User: The target is an AlpA family transcriptional regulator from Gammaproteobacteria, possibly just one domain of it, and the binder is a nanobody.

Target sequence: MNHEQKEKYLSDRELASRYEVSRVTPWRWAKKGAFPTPVKLGPNCTRWKLSDVENWEAGKAGVA

Starting nanobody: QVQLVESGGGLVQAGGSLRLSCAASGFTGRILITGWYRQAPGKQRELVAAIFTKGRIIYADFVEGRFTISRGNAKNTVYLQMNSLSVEDTAVYYCATVVLTDYELGGDYWGQGTQVTVSS

This is the structural model for those sequences.
Amino acid sequence: MNHEQKEKYLSDRELASRYEVSRVTPWRWAKKGAFPTPVKLGPNCTRWKLSDVENWEAGKAGVA
Amino acid sequence: QVQLVESGGGLVQAGGSLRLSCAASGFTGRILITGWYRQAPGKQRELVAAIFTKGRIIYADFVEGRFTISRGNAKNTVYLQMNSLSVEDTAVYYCATVVLTDYELGGDYWGQGTQVTVSS
Repeated sequence: MNHEQKEKYLSDRELASRYEVSRVTPWRWAKKGAFPTPVKLGPNCTRWKLSDVENWEAGKAGVA
Repeated sequence: QVQLVESGGGLVQAGGSLRLSCAASGFTGRILITGWYRQAPGKQRELVAAIFTKGRIIYADFVEGRFTISRGNAKNTVYLQMNSLSVEDTAVYYCATVVLTDYELGGDYWGQGTQVTVSS
């Protein structure tokens, strides 16, 4: 069950908007091992954890 | 070819303020991160502040509210407003970017640096 206080998840459309890239791009990056791997939340529902995305961004900025 | 040009450094008395600018050109992809980093003599380069494409901002703990990173209207310029400067802020300040394309995740590009010297 999703709750307001639990992990937030991002779709490929949200990531495309976030980075100004195409919708296929987050999938391509993840397949190459260069971006967080998405998680299955159910049938036909695969999303990225916001915490994984933010940790990846911090790593790119050089935050330990 | 990518170019980053820092400006705004100089000599300032303790308690004073400086505004650094980073002008970026030559990018063929989207800028993911623009950040300010500093290196004092004999010390390792450290993050000061970073701003992400959609406006998320990270500050190093030592900033303690004294510095503000911001982006210009054209997104080609990033500023660092530094207030309440102390001698411990003396360093070379570098602008750096991480860029994205549909095919590649990130290349780091660095400016030449601008000296900030805070006198007591």

What does the site look like?

Model: It is mostly helical, with aromatic target residues Y19, W29 and W56 among charged ones such as R18, E20, E57 and K60. All structures and binding outcomes here are computed predictions, not assay results.

Numbering runs sequentially along each chain, with no antibody scheme, and residues are the binder's unless marked as the target's. Each step is made on the baseline, the best design so far, and compared with it.

User: Is R30L in CDR1 expected to enhance or reduce affinity?

Model: It is expected to do neither, so the baseline stands. Arginine forms a salt bridge with target E20, while leucine rests against target Y19 and E20. The added packing may offset the lost charge pair.

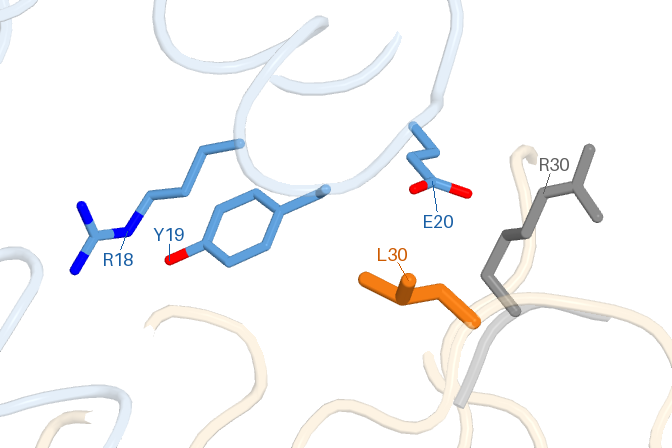
R30L beside target R18, Y19 and E20, with the old side chain gray, the new one orange and target residues blue. These views use one predicted model apiece and draw its polar contacts as dashes; the text goes by what most predictions agree on, which may be fewer bonds.

User: Is L105V in CDR3 an upgrade for binding?

Model: Yes, a predicted upgrade, and it is carried forward. Valine keeps leucine's contacts with target W29 and W56 and trades target A34 for K60. The shorter side chain may sit more comfortably against the tryptophans. Elsewhere, a close approach of like charges, R56 and target R18, disappears.

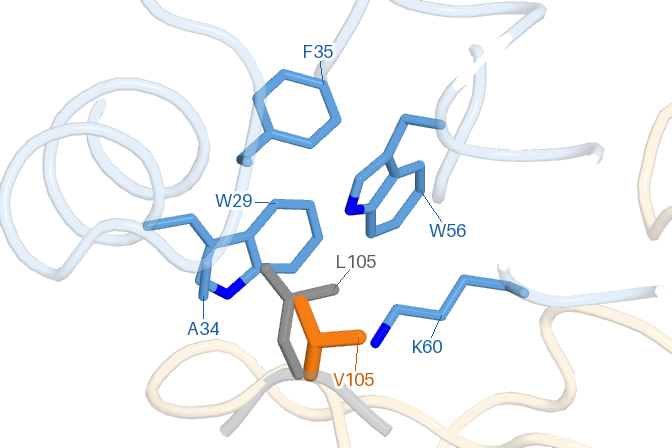
L105V among target W29, A34, W56 and K60.

User: With R56K in CDR2 and T101N in CDR3, does the variant hold on as well?

Model: No, it is predicted to hold less well, and neither is kept. Lysine preserves the salt bridge to target E57 but loses arginine's packing and hydrogen bond with target E54, and I58 leaves target A58. Position 101 keeps its backbone hydrogen bond to target W29. The contacts suggest R56K, though this step cannot separate the two.

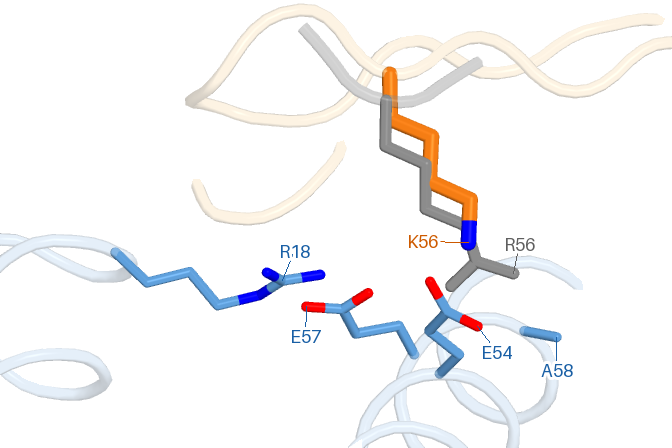
R56K near target E54, E57 and A58.

User: Does F52Q in CDR2 leave binding intact?

Model: No, it severely impairs predicted binding, so F52 stays. The ring lies against target E57, whereas the glutamine variant cannot be placed reliably on the target. A flexible polar side chain probably cannot replace that broad, flat surface.

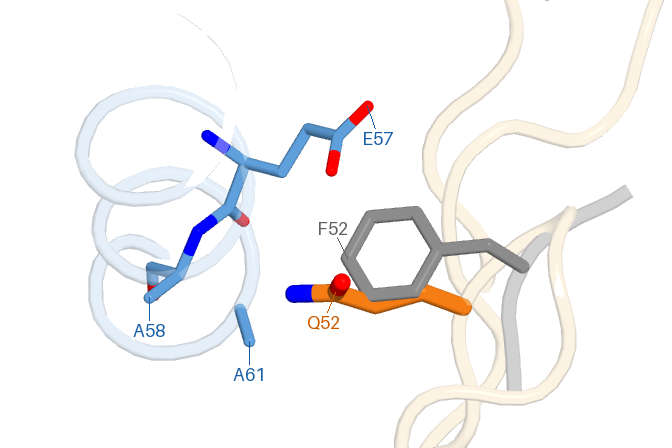
F52Q near target E57, A58 and A61.

User: Are T53I and K54S, together in CDR2, expected to raise or lower affinity?

Model: They are expected to raise it, and both join the baseline. Threonine only grazes target E20, while isoleucine packs against target Y19 and E20. Serine still meets target R18 but gives up lysine's salt bridge to target E20, and L32 loses target K60. Extra nonpolar contact or less positive charge beside target R18 could help, but neither substitution is isolated.

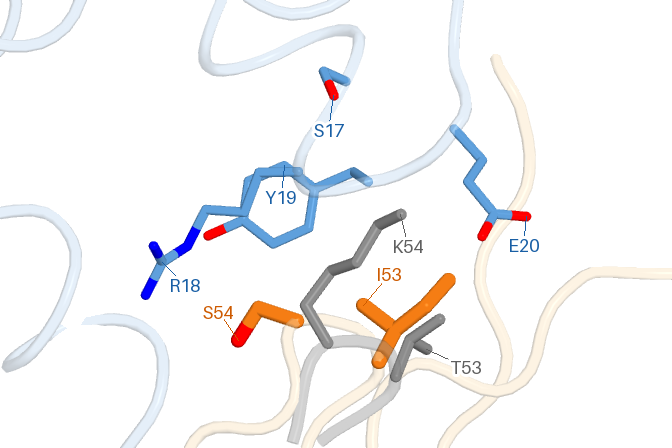
T53I and K54S beside target R18, Y19 and E20.

User: Is L32D in CDR1 an upgrade over the baseline?

Model: No, it is a large predicted downgrade and is dropped. Leucine nestles against target Y19 and W56, and with aspartate no dependable binding mode emerges. Burying a charge against these rings is probably costly.

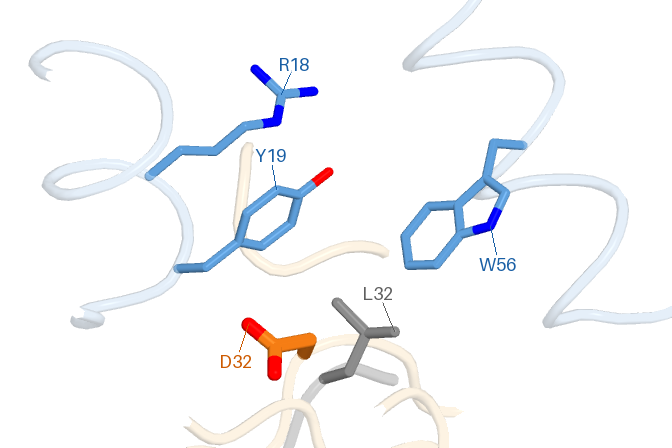
L32D near target R18, Y19 and W56.

User: Does the T101A variant still hold the target as well?

Model: Yes, just as well by prediction, so the baseline is unchanged. Here threonine only brushes target V21 and W29, and alanine brushes just the latter, suggesting this CDR3 side chain contributes little.

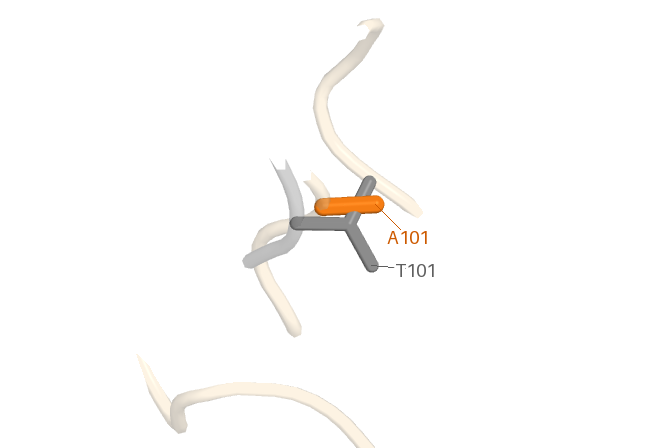
Close-up of T101A.

User: Do A50F and S54E, both in CDR2, leave binding intact?

Model: No, modelled binding is badly impaired, and both are discarded. A50 just reaches target A61 and S54 rests on target R18, but the variant has no trustworthy placement. Phenylalanine might crowd the interface, or glutamate might be repelled by target E57; the effects cannot be separated.

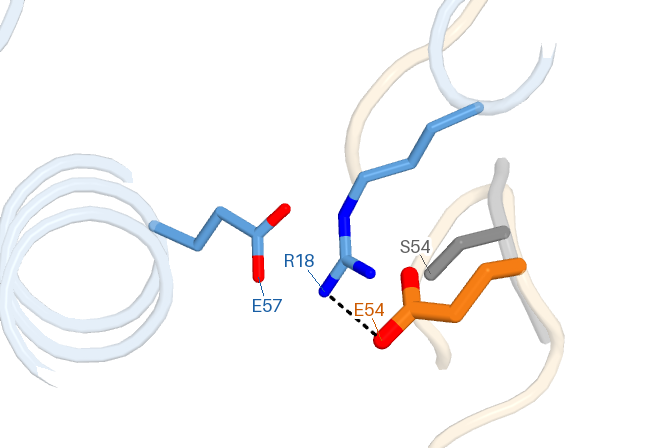
S54E near target R18 and E57.

User: Is E104V in CDR3 expected to enhance or reduce affinity?

Model: Neither is expected, and E104 remains. Glutamate skims target W29, and valine adds only a glancing contact with target A34, which suggests a peripheral position.

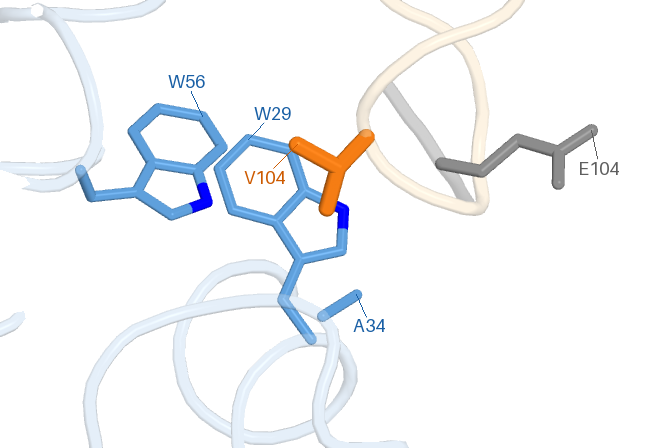
E104V near target W29, A34 and W56.

User: Is D102G in CDR3 an upgrade?

Model: No, it is a predicted sideways move and is not kept. In this baseline, D102 makes a backbone hydrogen bond to target R28, while glycine makes no consistent contact. That bond appears dispensable.

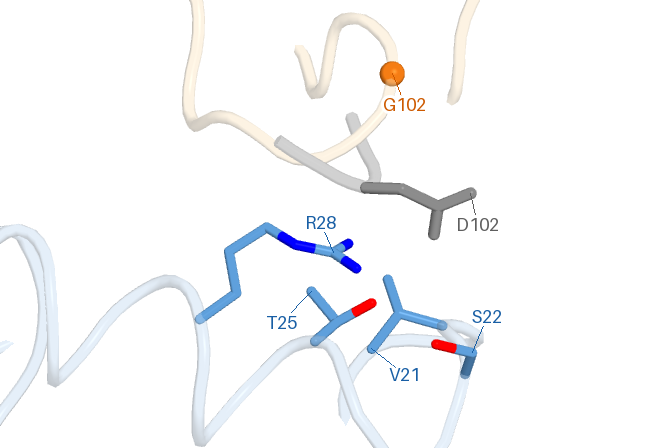
D102G beside target S22, T25 and R28.

User: With L100I in CDR3, does the nanobody hold on as well as before?

Model: Yes, and even better by prediction, making this the new baseline. Both isomers pack against target Y19 and W29, and framework K75 gains a salt bridge to target E20. Branching nearer the backbone may subtly reseat the binder, though the local contacts don't explain the gain.

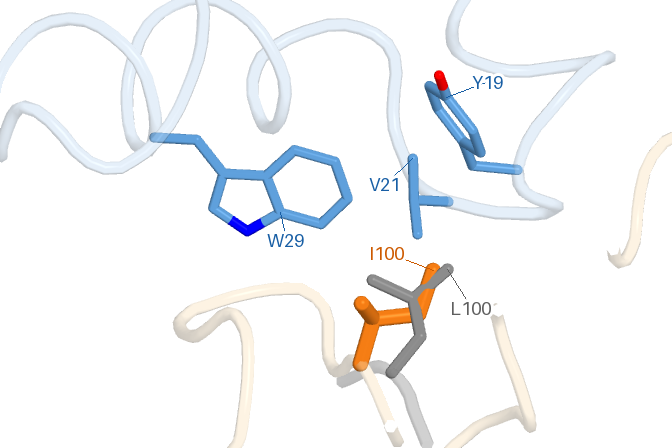
L100I beside target Y19, V21 and W29.

User: Does I53V leave binding intact?

Model: No, it impairs predicted binding, so I53 stays. Valine meets the same target residues, Y19 and E20, but with one carbon fewer it may fill the space less fully.

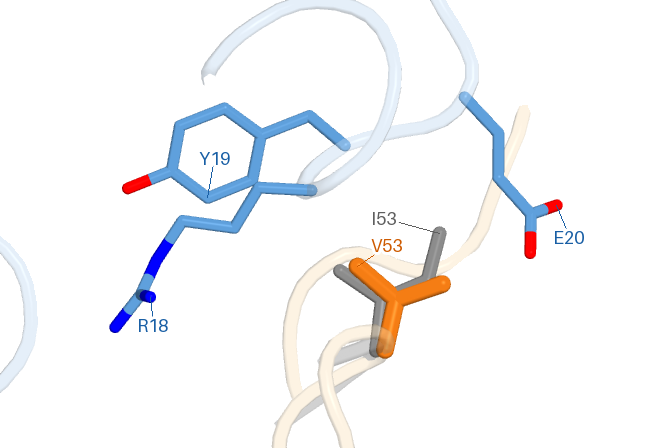
I53V beside target R18, Y19 and E20.

User: Are E104T and V105H together expected to strengthen or weaken binding?

Model: They are expected to weaken it, and neither is retained. Position 104 stays in faint contact with target W29 and K32. Histidine loses valine's packing on target W29, A34 and W56 and only grazes target K60, although framework L47 gains target V63. Losing that hydrophobic fit is a plausible cause, but V105H is not isolated here.

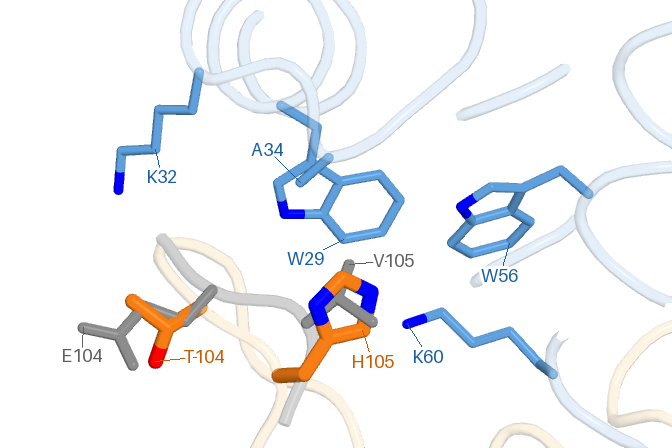
E104T and V105H near target W29, K32, A34, W56 and K60.

User: Is T101N alone an upgrade?

Model: No, it is computed to be a sideways move, so T101 remains. Both residues bond to target W29 through their backbone, which needs no particular side chain. This points to R56K as the likelier cause of the earlier paired loss, although the baseline has since changed.

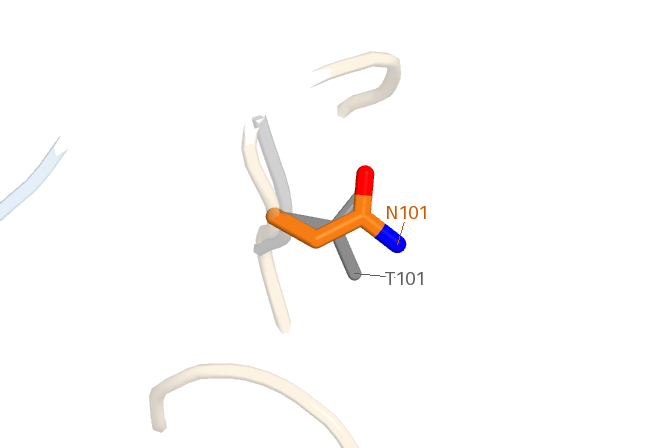
Close-up of T101N.

User: Does the I33D variant, changed in CDR1, hold on as well?

Model: No, it is predicted to hold far less well and is set aside. Isoleucine lies against target K60 and A61, while the aspartate variant finds no convincing position. Despite the nearby lysine, this spot probably offers mainly nonpolar surface, where stripping water from a charge is expensive.

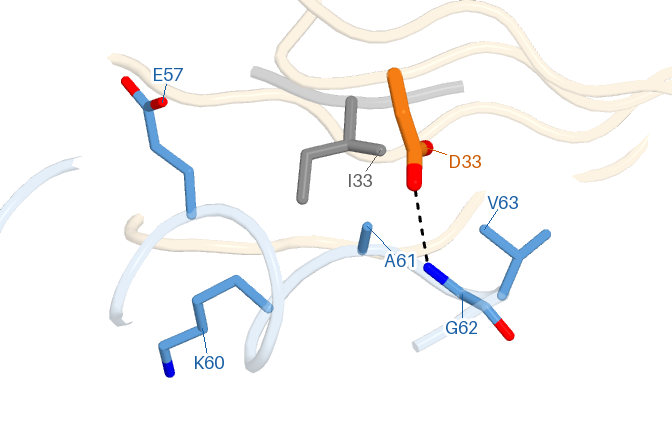
I33D near target E57, K60 and A61.

User: Does D102L leave binding intact?

Model: No, computed binding suffers, and D102 stays. In this baseline it hydrogen-bonds to target S22, T25 and R28, and leucine keeps only the backbone bond to the last. The K75 salt bridge and T101 hydrogen bond also vanish, while L47 gains target V63. Since glycine is tolerated, leucine's bulk disturbing the loop is a likelier cause than the missing carboxylate.

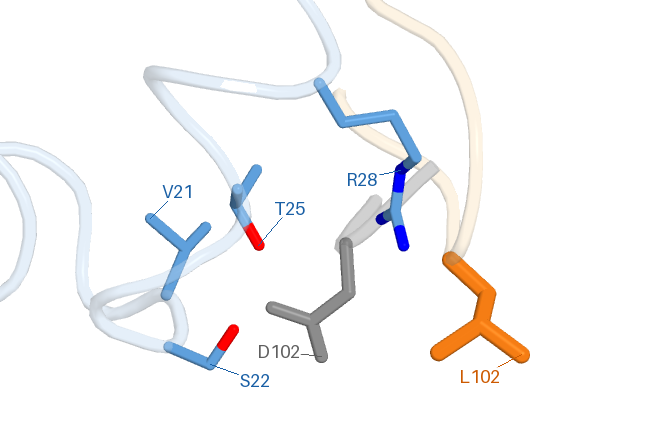
D102L beside target S22, T25 and R28.

User: Is I33V expected to enhance or reduce affinity?

Model: It is expected to enhance it, and it enters the baseline. Valine touches target K60 and A61 more lightly than isoleucine, while neighboring L32 regains target K60. A smaller side chain that, unlike aspartate, remains nonpolar may let CDR1 settle better.

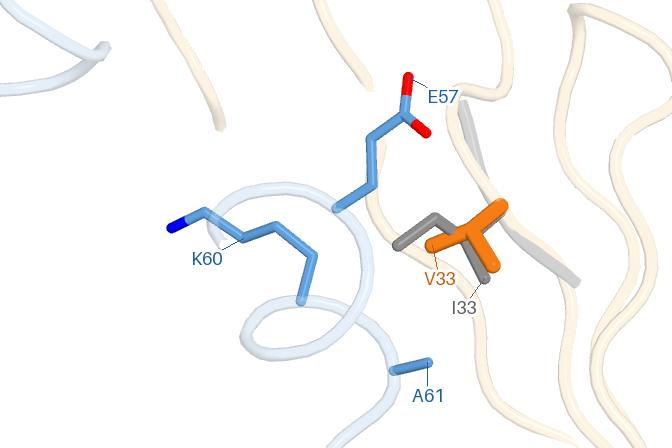
I33V near target E57, K60 and A61.

User: Is I53M an upgrade over that baseline?

Model: No, it is a predicted downgrade and is not kept. Methionine still contacts target Y19 and E20, F52 gains target A61 and D102 gains target V21, so the contacts don't explain the loss. Isoleucine may combine size and rigidity better than valine or methionine.

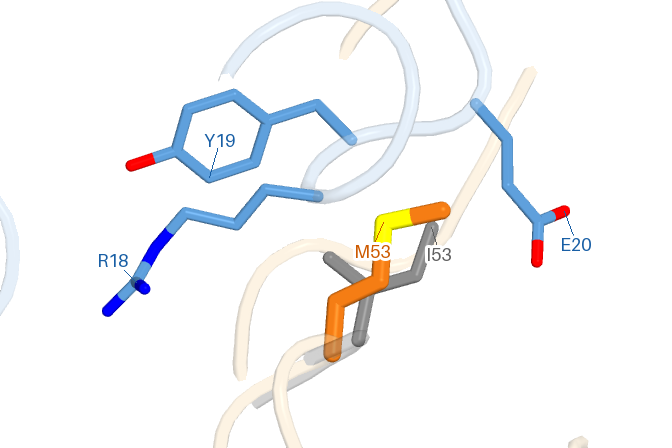
I53M beside target R18, Y19 and E20.

User: Which design ranks best overall?

Model: The one carrying I33V, T53I, K54S, L100I and L105V. It is predicted to bind far better than the start, with a confidently modelled interface.

Final nanobody: QVQLVESGGGLVQAGGSLRLSCAASGFTGRILVTGWYRQAPGKQRELVAAIFISGRIIYADFVEGRFTISRGNAKNTVYLQMNSLSVEDTAVYYCATVVITDYEVGGDYWGQGTQVTVSS

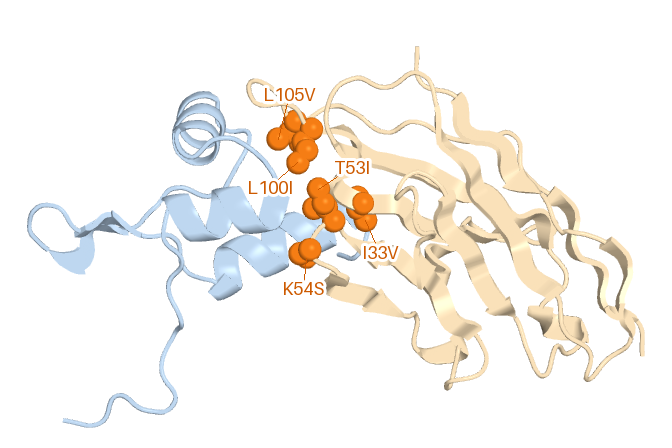
The whole final complex, with the target pale blue, the binder pale orange and side chains that differ from the start as orange spheres.

User: What does this target want from a binder?

Model: The predictions favor closely sized nonpolar side chains. L32, I53, I100 and V105 cover the aromatic surface of target Y19, W29 and W56, the F52 ring lies on target E57, and a small V33 sits by target K60 and A61. Around them, the favored design has arginine at 56 reaching target E54 and E57, serine at 54 beside target R18, and CDR3 backbone hydrogen bonds. Positions 30, 101 and 104 tolerate the single substitutions tried.

The predictions argue against aspartate at 32 or 33, glutamine at 52, valine or methionine at 53, and leucine at 102. R56K, V105H, A50F and S54E are also suspect, though each appears only in a pair.